The target is a zinc finger CGNR domain-containing protein from Bacillales.

Target sequence: MTAEYDKLSMIADFFNTQDRRMRYEGDPGLEHLSEPRRLYEWFLQHQLIAASDTVSEEDLQLTRALRDELRRTIVNNEHDGPVHGDKLVELMSLFPFGIVFGEHSDQLIPLVENGRKGLANLLAQVFDLRRANLWHRIRVCTAEDCQWVFVDRSRPGTGRWCSMKACGNRAKNKTFREKRKSETGM

Starting minibinder sequence: MEPLEKMTREELNEMLDQLEEMEQLLDKMENESFEAGIDDDEAEAYFGPYFKEVVWFSEDVQIVRKFQ

Backbone model:
Amino acid sequence: MTAEYDKLSMIADFFNTQDRRMRYEGDPGLEHLSEPRRLYEWFLQHQLIAASDTVSEEDLQLTRALRDELRRTIVNNEHDGPVHGDKLVELMSLFPFGIVFGEHSDQLIPLVENGRKGLANLLAQVFDLRRANLWHRIRVCTAEDCQWVFVDRSRPGTGRWCSMKACGNRAKNKTFREKRKSETGM
Amino acid sequence: MEPLEKMTREELNEMLDQLEEMEQLLDKMENESFEAGIDDDEAEAYFGPYFKEVVWFSEDVQIVRKFQ
């Protein structure tokens, strides 16, 4: 559970490399993966590549495309069931894997190199999370000007707001105070 | 945004410390105002924008630090 939540946190961070927060009306947000160097740094920080690996412009474009398609799977989960576009299937077909059976865990091993390997390693973790029935824990903050992607750690798994104090804490505190007023007004 | 990217990691860490202190002060002020009798709608209208500014700027600083 703890190791799987570390993977969930990394995936949420991946989605948030496209920052959709609207600081003002019409704010288009920020693309933090603006060039291959930024993607290299992100992959390296999350141990998805080695320092000796390289990241190309093609890797960057594939990463952004995959981020967009995967985001559709967390946004549409509740609306019409398991829907995934042909584009996501095509993107995933670019990443061959080998299988290694281990004593305590089995692994998908990327058969691609460099930046493509970084993305394959990310996909392998998405695969693991989906098989562990944990993908639904990746959620989008329902505050329209926030849209931050977060890991829902609540027991029901139905959290609506991110953990930022501007969204999640304030909503939780308001609910607590409303419950207290109702109990005393009875 | 560009000013943050020119800051050193040490400067960014110091800024994060200051922002954390500001957030704690806002929490304290809001709680004191609740004890003084404001309701939830008044609290949101009055304190909400300040919390958003502090918390979102803190996240901006953390993102810049991440890519250094």

Every structure described here, and every rise, fall or lack of change in affinity, was computed rather than measured.

## Step 1: Ala45 to Asp

Changing Ala45 to Asp, in the binder's third helix, lowered predicted affinity. The alanine had made no consistent contact with the target, and the variant could not be placed reliably, so the contacts offered no explanation. The starting sequence remained the working design.

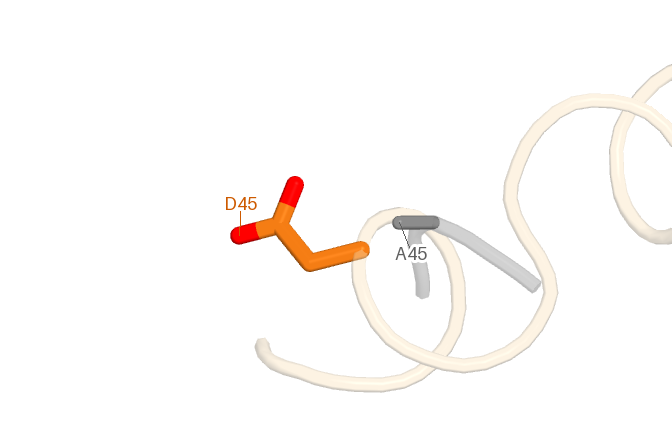
Ala45 to Asp overlaid on the earlier pose, with the old side chain gray and the new one orange; target residues, blue in other close-ups, are too distant to appear. Only one of the repeated predictions is pictured each time, with dashes for its possible hydrogen bonds; the discussion ignores those that don't recur across predictions.

## Step 2: Glu23 to Asp

Predicted affinity fell sharply when Glu23, in the second helix, became Asp. The glutamate had rested against the target's Lys165, and no dependable binding pose emerged for the variant. Aspartate keeps the charge but is shorter and less suited to a helix, either of which may have mattered in this design. Glu23 stayed.

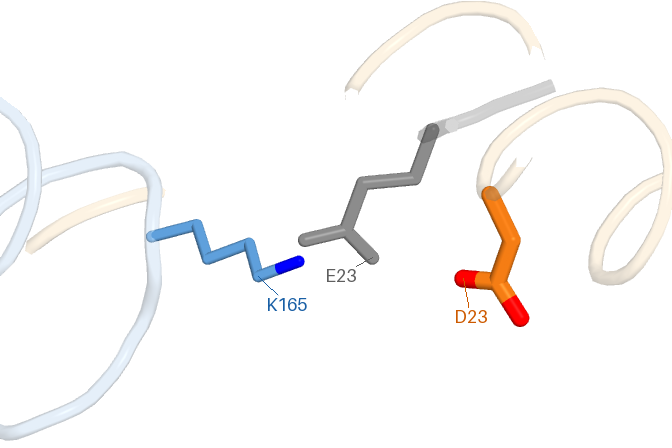
Glu23 to Asp overlaid on the earlier pose, beside the target's Lys165.

## Step 3: Phe67 to Gln

Replacing Phe67 with Gln, at the end of the third helix, was computed to be strongly unfavorable. The ring had nestled among the target's His32, Leu33, Arg38 and Trp42, and without it the binder's placement became uncertain. A flexible polar amide was probably a poor substitute for a broad hydrophobic surface. The mutation was dropped.

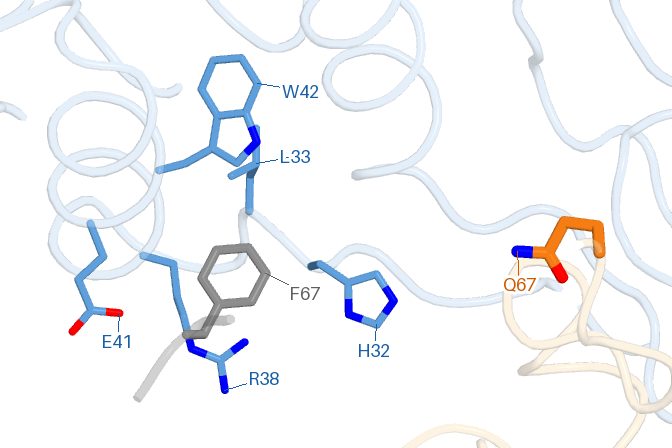
Phe67 to Gln overlaid on the earlier pose, with the target's His32, Leu33, Arg38, Glu41 and Trp42.

## Step 4: Phe34 to Pro

With Phe34 changed to Pro in the second helix, predicted affinity fell steeply. The phenylalanine had lain against the target's Arg177, while the variant had no trustworthy pose. Proline lacks the backbone hydrogen that helps hold a helix together, so the harm may have come from distorting the helix as well as losing the ring. The working design kept Phe34.

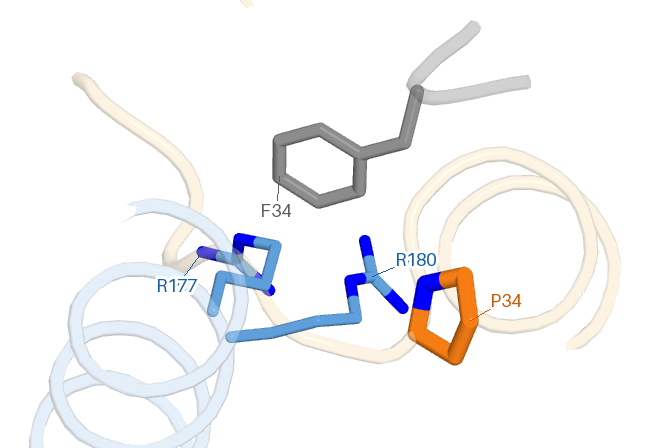
Phe34 to Pro overlaid on the earlier pose, near the target's Arg177 and Arg180.

## Step 5: Glu59 to Met

Mutating Glu59 to Met, in the third helix, raised predicted affinity greatly. The glutamate had sat against the target's Arg21, Trp148 and Met164. Methionine kept Arg21 and Trp148 as neighbors and met Cys162 in place of Met164. Removing a charge from these largely nonpolar surroundings plausibly spared the cost of pulling it out of water.

The binder also shifted, bringing its Val55 against the target's Ser163 and Ala166, and its Ile63 against the target's Asp19. Salt bridges from binder Glu30 and Glu44 to target Arg170 were lost, but so was a close approach of like charges between binder Asp40 and target Glu178. Met59 entered the working design.

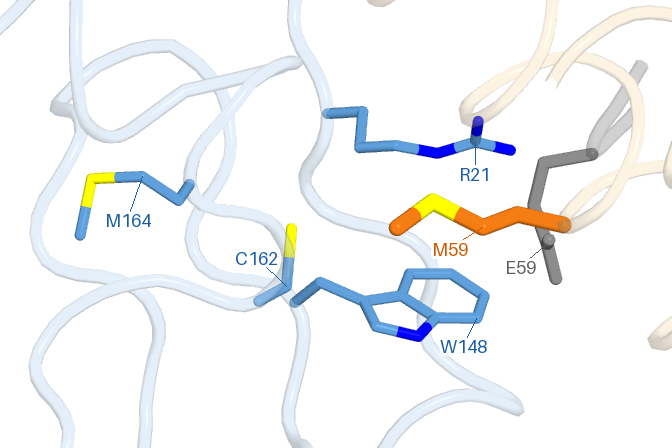
Glu59 to Met, with the target's Arg21, Trp148, Cys162 and Met164.

## Step 6: Gln68 to Lys

At the binder's last residue, just past the third helix, Gln68 to Lys was computed to be favorable. Both side chains only grazed the target's Gln45, so direct contacts did not account for the gain. Lys68 was carried forward.

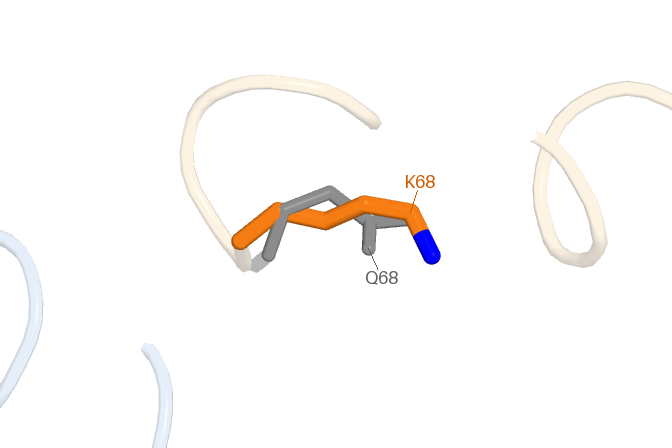
Gln68 to Lys, with no target residue near enough to be drawn.

## Step 7: Glu44 to Gln

Swapping Glu44 for Gln in the third helix left predicted affinity about the same. Glutamate had touched the target's Asn169 and Arg170, whereas glutamine touched only Asn169, and binder Val55 lost contact with target Ser163. The salt bridge from Glu44 had already gone in step 5, which may be why its charge was dispensable. The working design did not change.

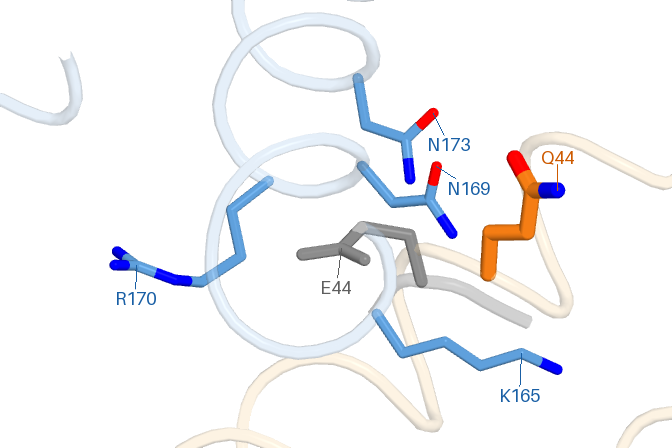
Glu44 to Gln, near the target's Lys165, Asn169, Arg170 and Asn173.

## Step 8: Gly48 to Thr and Lys66 to Ser

Predicted affinity rose when two third-helix mutations, Gly48 to Thr and Lys66 to Ser, were made together. The glycine had only brushed the target's Lys165, while threonine formed a hydrogen bond to the target's Arg170. Lys66 had leaned on the target's Asp13 and His46, with a salt bridge to Asp13. Serine gave up that bridge but stayed against Asp13 and hydrogen-bonded to the target's Trp42.

Elsewhere, binder Asp40 gained salt bridges to target Arg177 and Lys181, and binder Asp41 settled against target Lys174. Either new hydrogen bond could have helped, but neither mutation was tried alone. Both joined the working design.

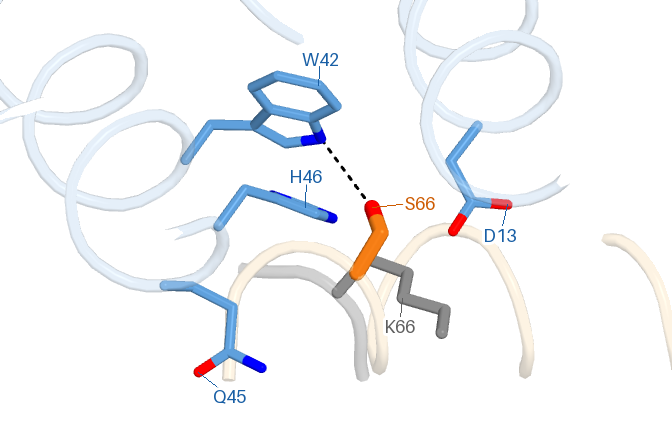
Lys66 to Ser, with the target's Asp13, Trp42, Gln45 and His46.

## Step 9: Met59 to Phe

Met59 to Phe was computed to be roughly neutral. The ring met the same target residues as methionine, namely Arg21, Trp148 and Cys162, suggesting that the site had room for an aromatic group but no particular need of one. Binder Phe34 and Asp40 lost their contacts with target Arg177, as did binder Phe67 with target Thr17. Methionine was retained.

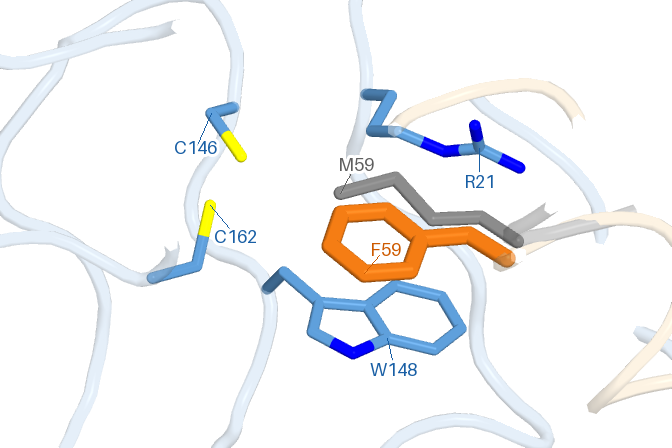
Met59 to Phe, among the target's Arg21, Cys146, Trp148 and Cys162.

## Step 10: Met59 to Gln

Turning Met59 into Gln made little difference to predicted affinity. Glutamine stayed against the target's Arg21 and Trp148, losing Cys162 but adding a hydrogen bond to Arg21, while binder Asp40 lost its bridge to target Lys181. Glutamine is nearly the shape of glutamate, so the gain in step 5 probably owed more to removing the charge than to methionine itself. Met59 stayed in the working design.

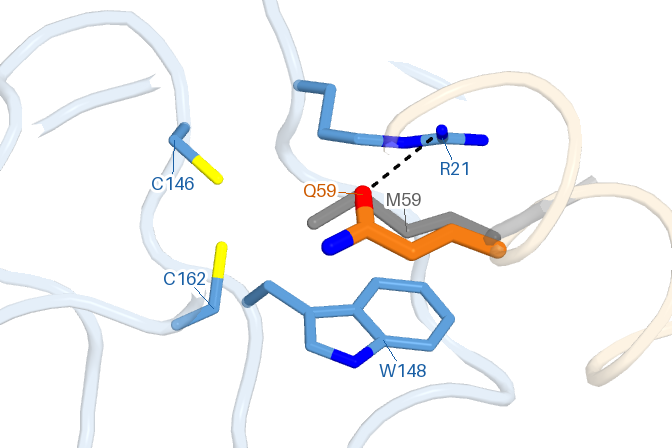
Met59 to Gln, among the target's Arg21, Cys146, Trp148 and Cys162.

## Step 11: Glu23 to Asn and Lys68 to Arg

After Glu23 to Asn was paired with Lys68 to Arg, predicted affinity held steady. By now Glu23 only skimmed the target's Ser163, and asparagine made no lasting contact. That marginal role may explain why a shorter side chain was tolerated here, unlike in step 2.

Lys68 had grazed target Gln45, whereas arginine came near the like charge of target Arg38, which lost its salt bridge to binder Glu5. Contacts around target Arg170 also changed. The two mutations' effects could not be separated, and neither was kept.

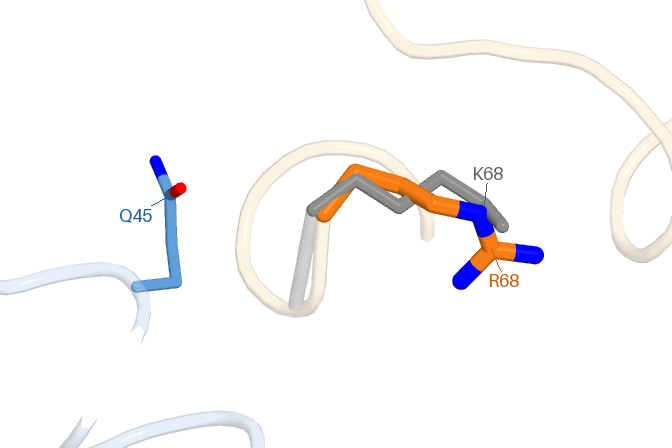
Lys68 to Arg, beside the target's Gln45.

## Step 12: Phe67 to Gln

Made in the updated working design, Phe67 to Gln caused predicted affinity to fall. The ring had been touching the target's Thr17, His32, Leu33, Arg38 and Trp42, but glutamine managed only a glancing contact with His32. Far from that site, binder Phe34 parted from target Arg177, and binder Asp40 lost its bridges to target Arg177 and Lys181. The vacated patch around the ring was the likeliest cause, and Phe67 was kept.

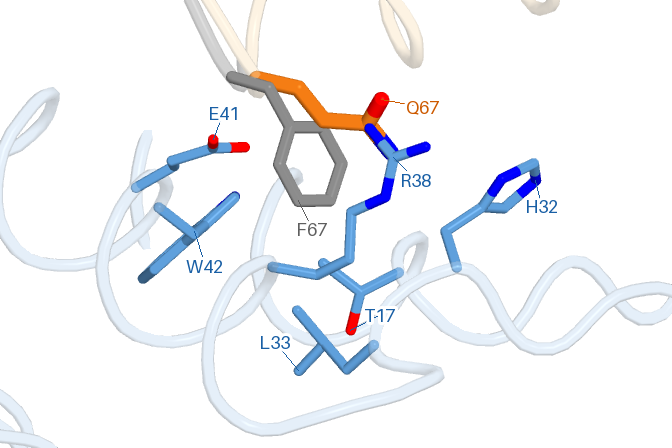
Phe67 to Gln, with the target's Thr17, His32, Leu33, Arg38, Glu41 and Trp42.

## Step 13: Asp41 to Gly

Near the start of the third helix, Asp41 to Gly left predicted affinity essentially unchanged. Aspartate had formed a salt bridge with the target's Lys174, and glycine had no regular partner. Contacts from binder Phe34 to target Arg177 and from binder Asp40 to target Lys181 disappeared too. Salt bridges at the edge of an interface compete with water, so these may have been worth little. The mutation was not adopted.

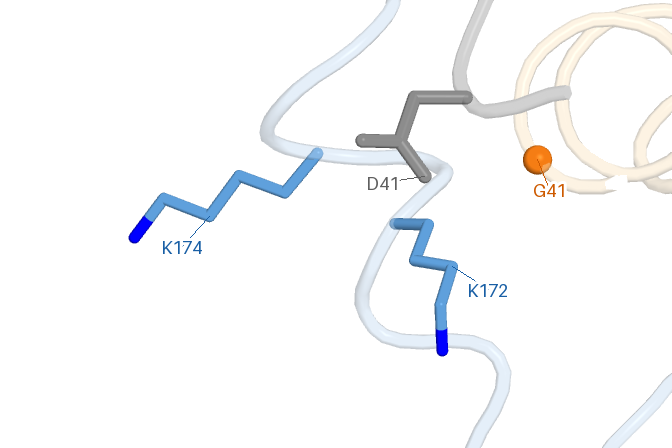
Asp41 to Gly, near the target's Lys172 and Lys174.

## Step 14: Phe51 to Tyr and Phe67 to Leu

The combination of Phe51 to Tyr and Phe67 to Leu, both in the third helix, was computed to be unfavorable. Tyrosine preserved the contacts of Phe51 with the target's Lys165 and Ala166. Leucine reached only the target's Trp42, leaving Thr17, His32, Leu33 and Arg38 behind.

This pointed to leucine being too small despite its hydrophobicity, though the pairing prevented firm blame. Binder Glu30 and Asp40 also lost salt bridges to target Arg170 and Arg177, respectively. Both phenylalanines stayed.

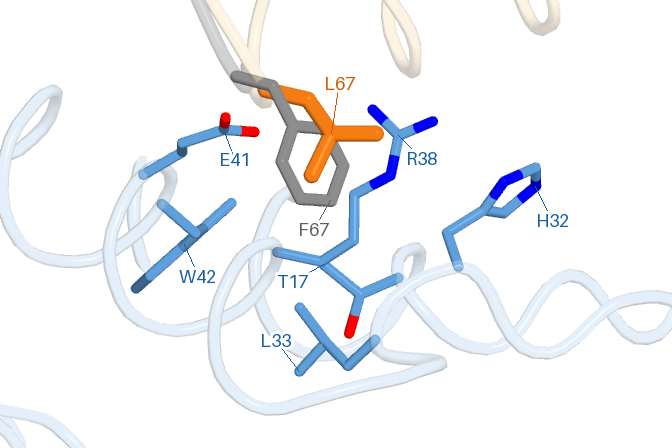
Phe67 to Leu, with the target's Thr17, His32, Leu33, Arg38, Glu41 and Trp42.

## Step 15: Met59 to Arg and Phe67 to Gln

Together, Met59 to Arg and Phe67 to Gln produced a large fall in predicted affinity. Arginine lay against the target's Arg21 and Trp148 but lost Cys162, and glutamine made only faint contact with the target's His32, Arg38 and Glu41. Salt bridges from binder Asp40 and Asp41 were also rearranged.

The fall exceeded that of Phe67 to Gln alone in step 12, suggesting an added penalty for putting a positive charge beside the target's Arg21. Neither mutation was carried forward.

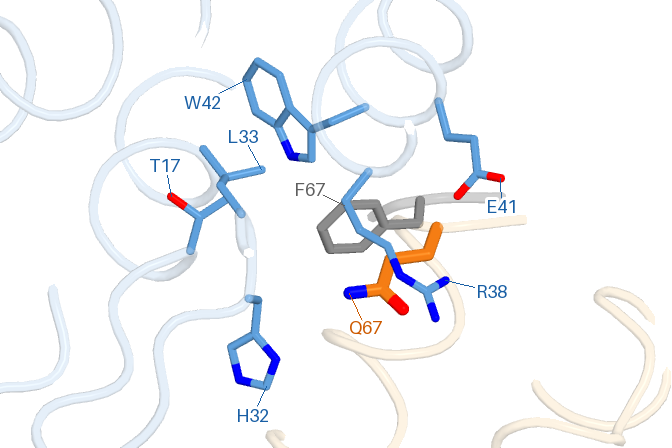
Phe67 to Gln in the paired variant, with the target's Thr17, His32, Leu33, Arg38, Glu41 and Trp42.

## What the predictions favored

The best design was the one from step 8, combining Glu59 to Met, Gln68 to Lys, Gly48 to Thr and Lys66 to Ser. Its predicted affinity was far above that of the start, and its interface was modelled with confidence.

Final sequence: MEPLEKMTREELNEMLDQLEEMEQLLDKMENESFEAGIDDDEAEAYFTPYFKEVVWFSMDVQIVRSFK

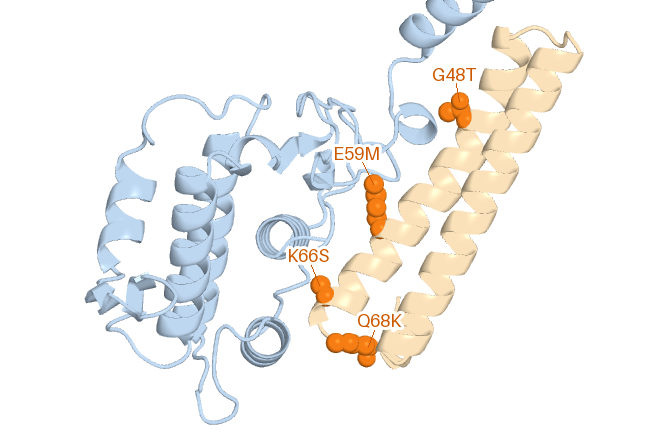
The final complex, with the target pale blue, the binder pale orange and the side chains that differ from the start as orange spheres.

The binder's third helix carried most of the interface. The predictions favored a large aromatic side chain at position 67, against the target's His32, Leu33 and Trp42, and an uncharged one at position 59, beside the target's Arg21 and Trp148, where Met, Phe and Gln served about equally. They also favored the small hydrogen-bonding residues Thr48 and Ser66 as a pair, and Lys68 for reasons that remained unclear.

Binder Val55, Trp56 and Ile63 supplied further packing, while binder Asp27, Glu30, Asp40 and Asp60 paired with the target's lysines and arginines, although none of these was varied. The charges at binder positions 41 and 44 appeared optional. The predictions argued against Asp at positions 23 and 45, at least in the starting design, and against proline at position 34, a charge at position 59, or a smaller or polar replacement for Phe67.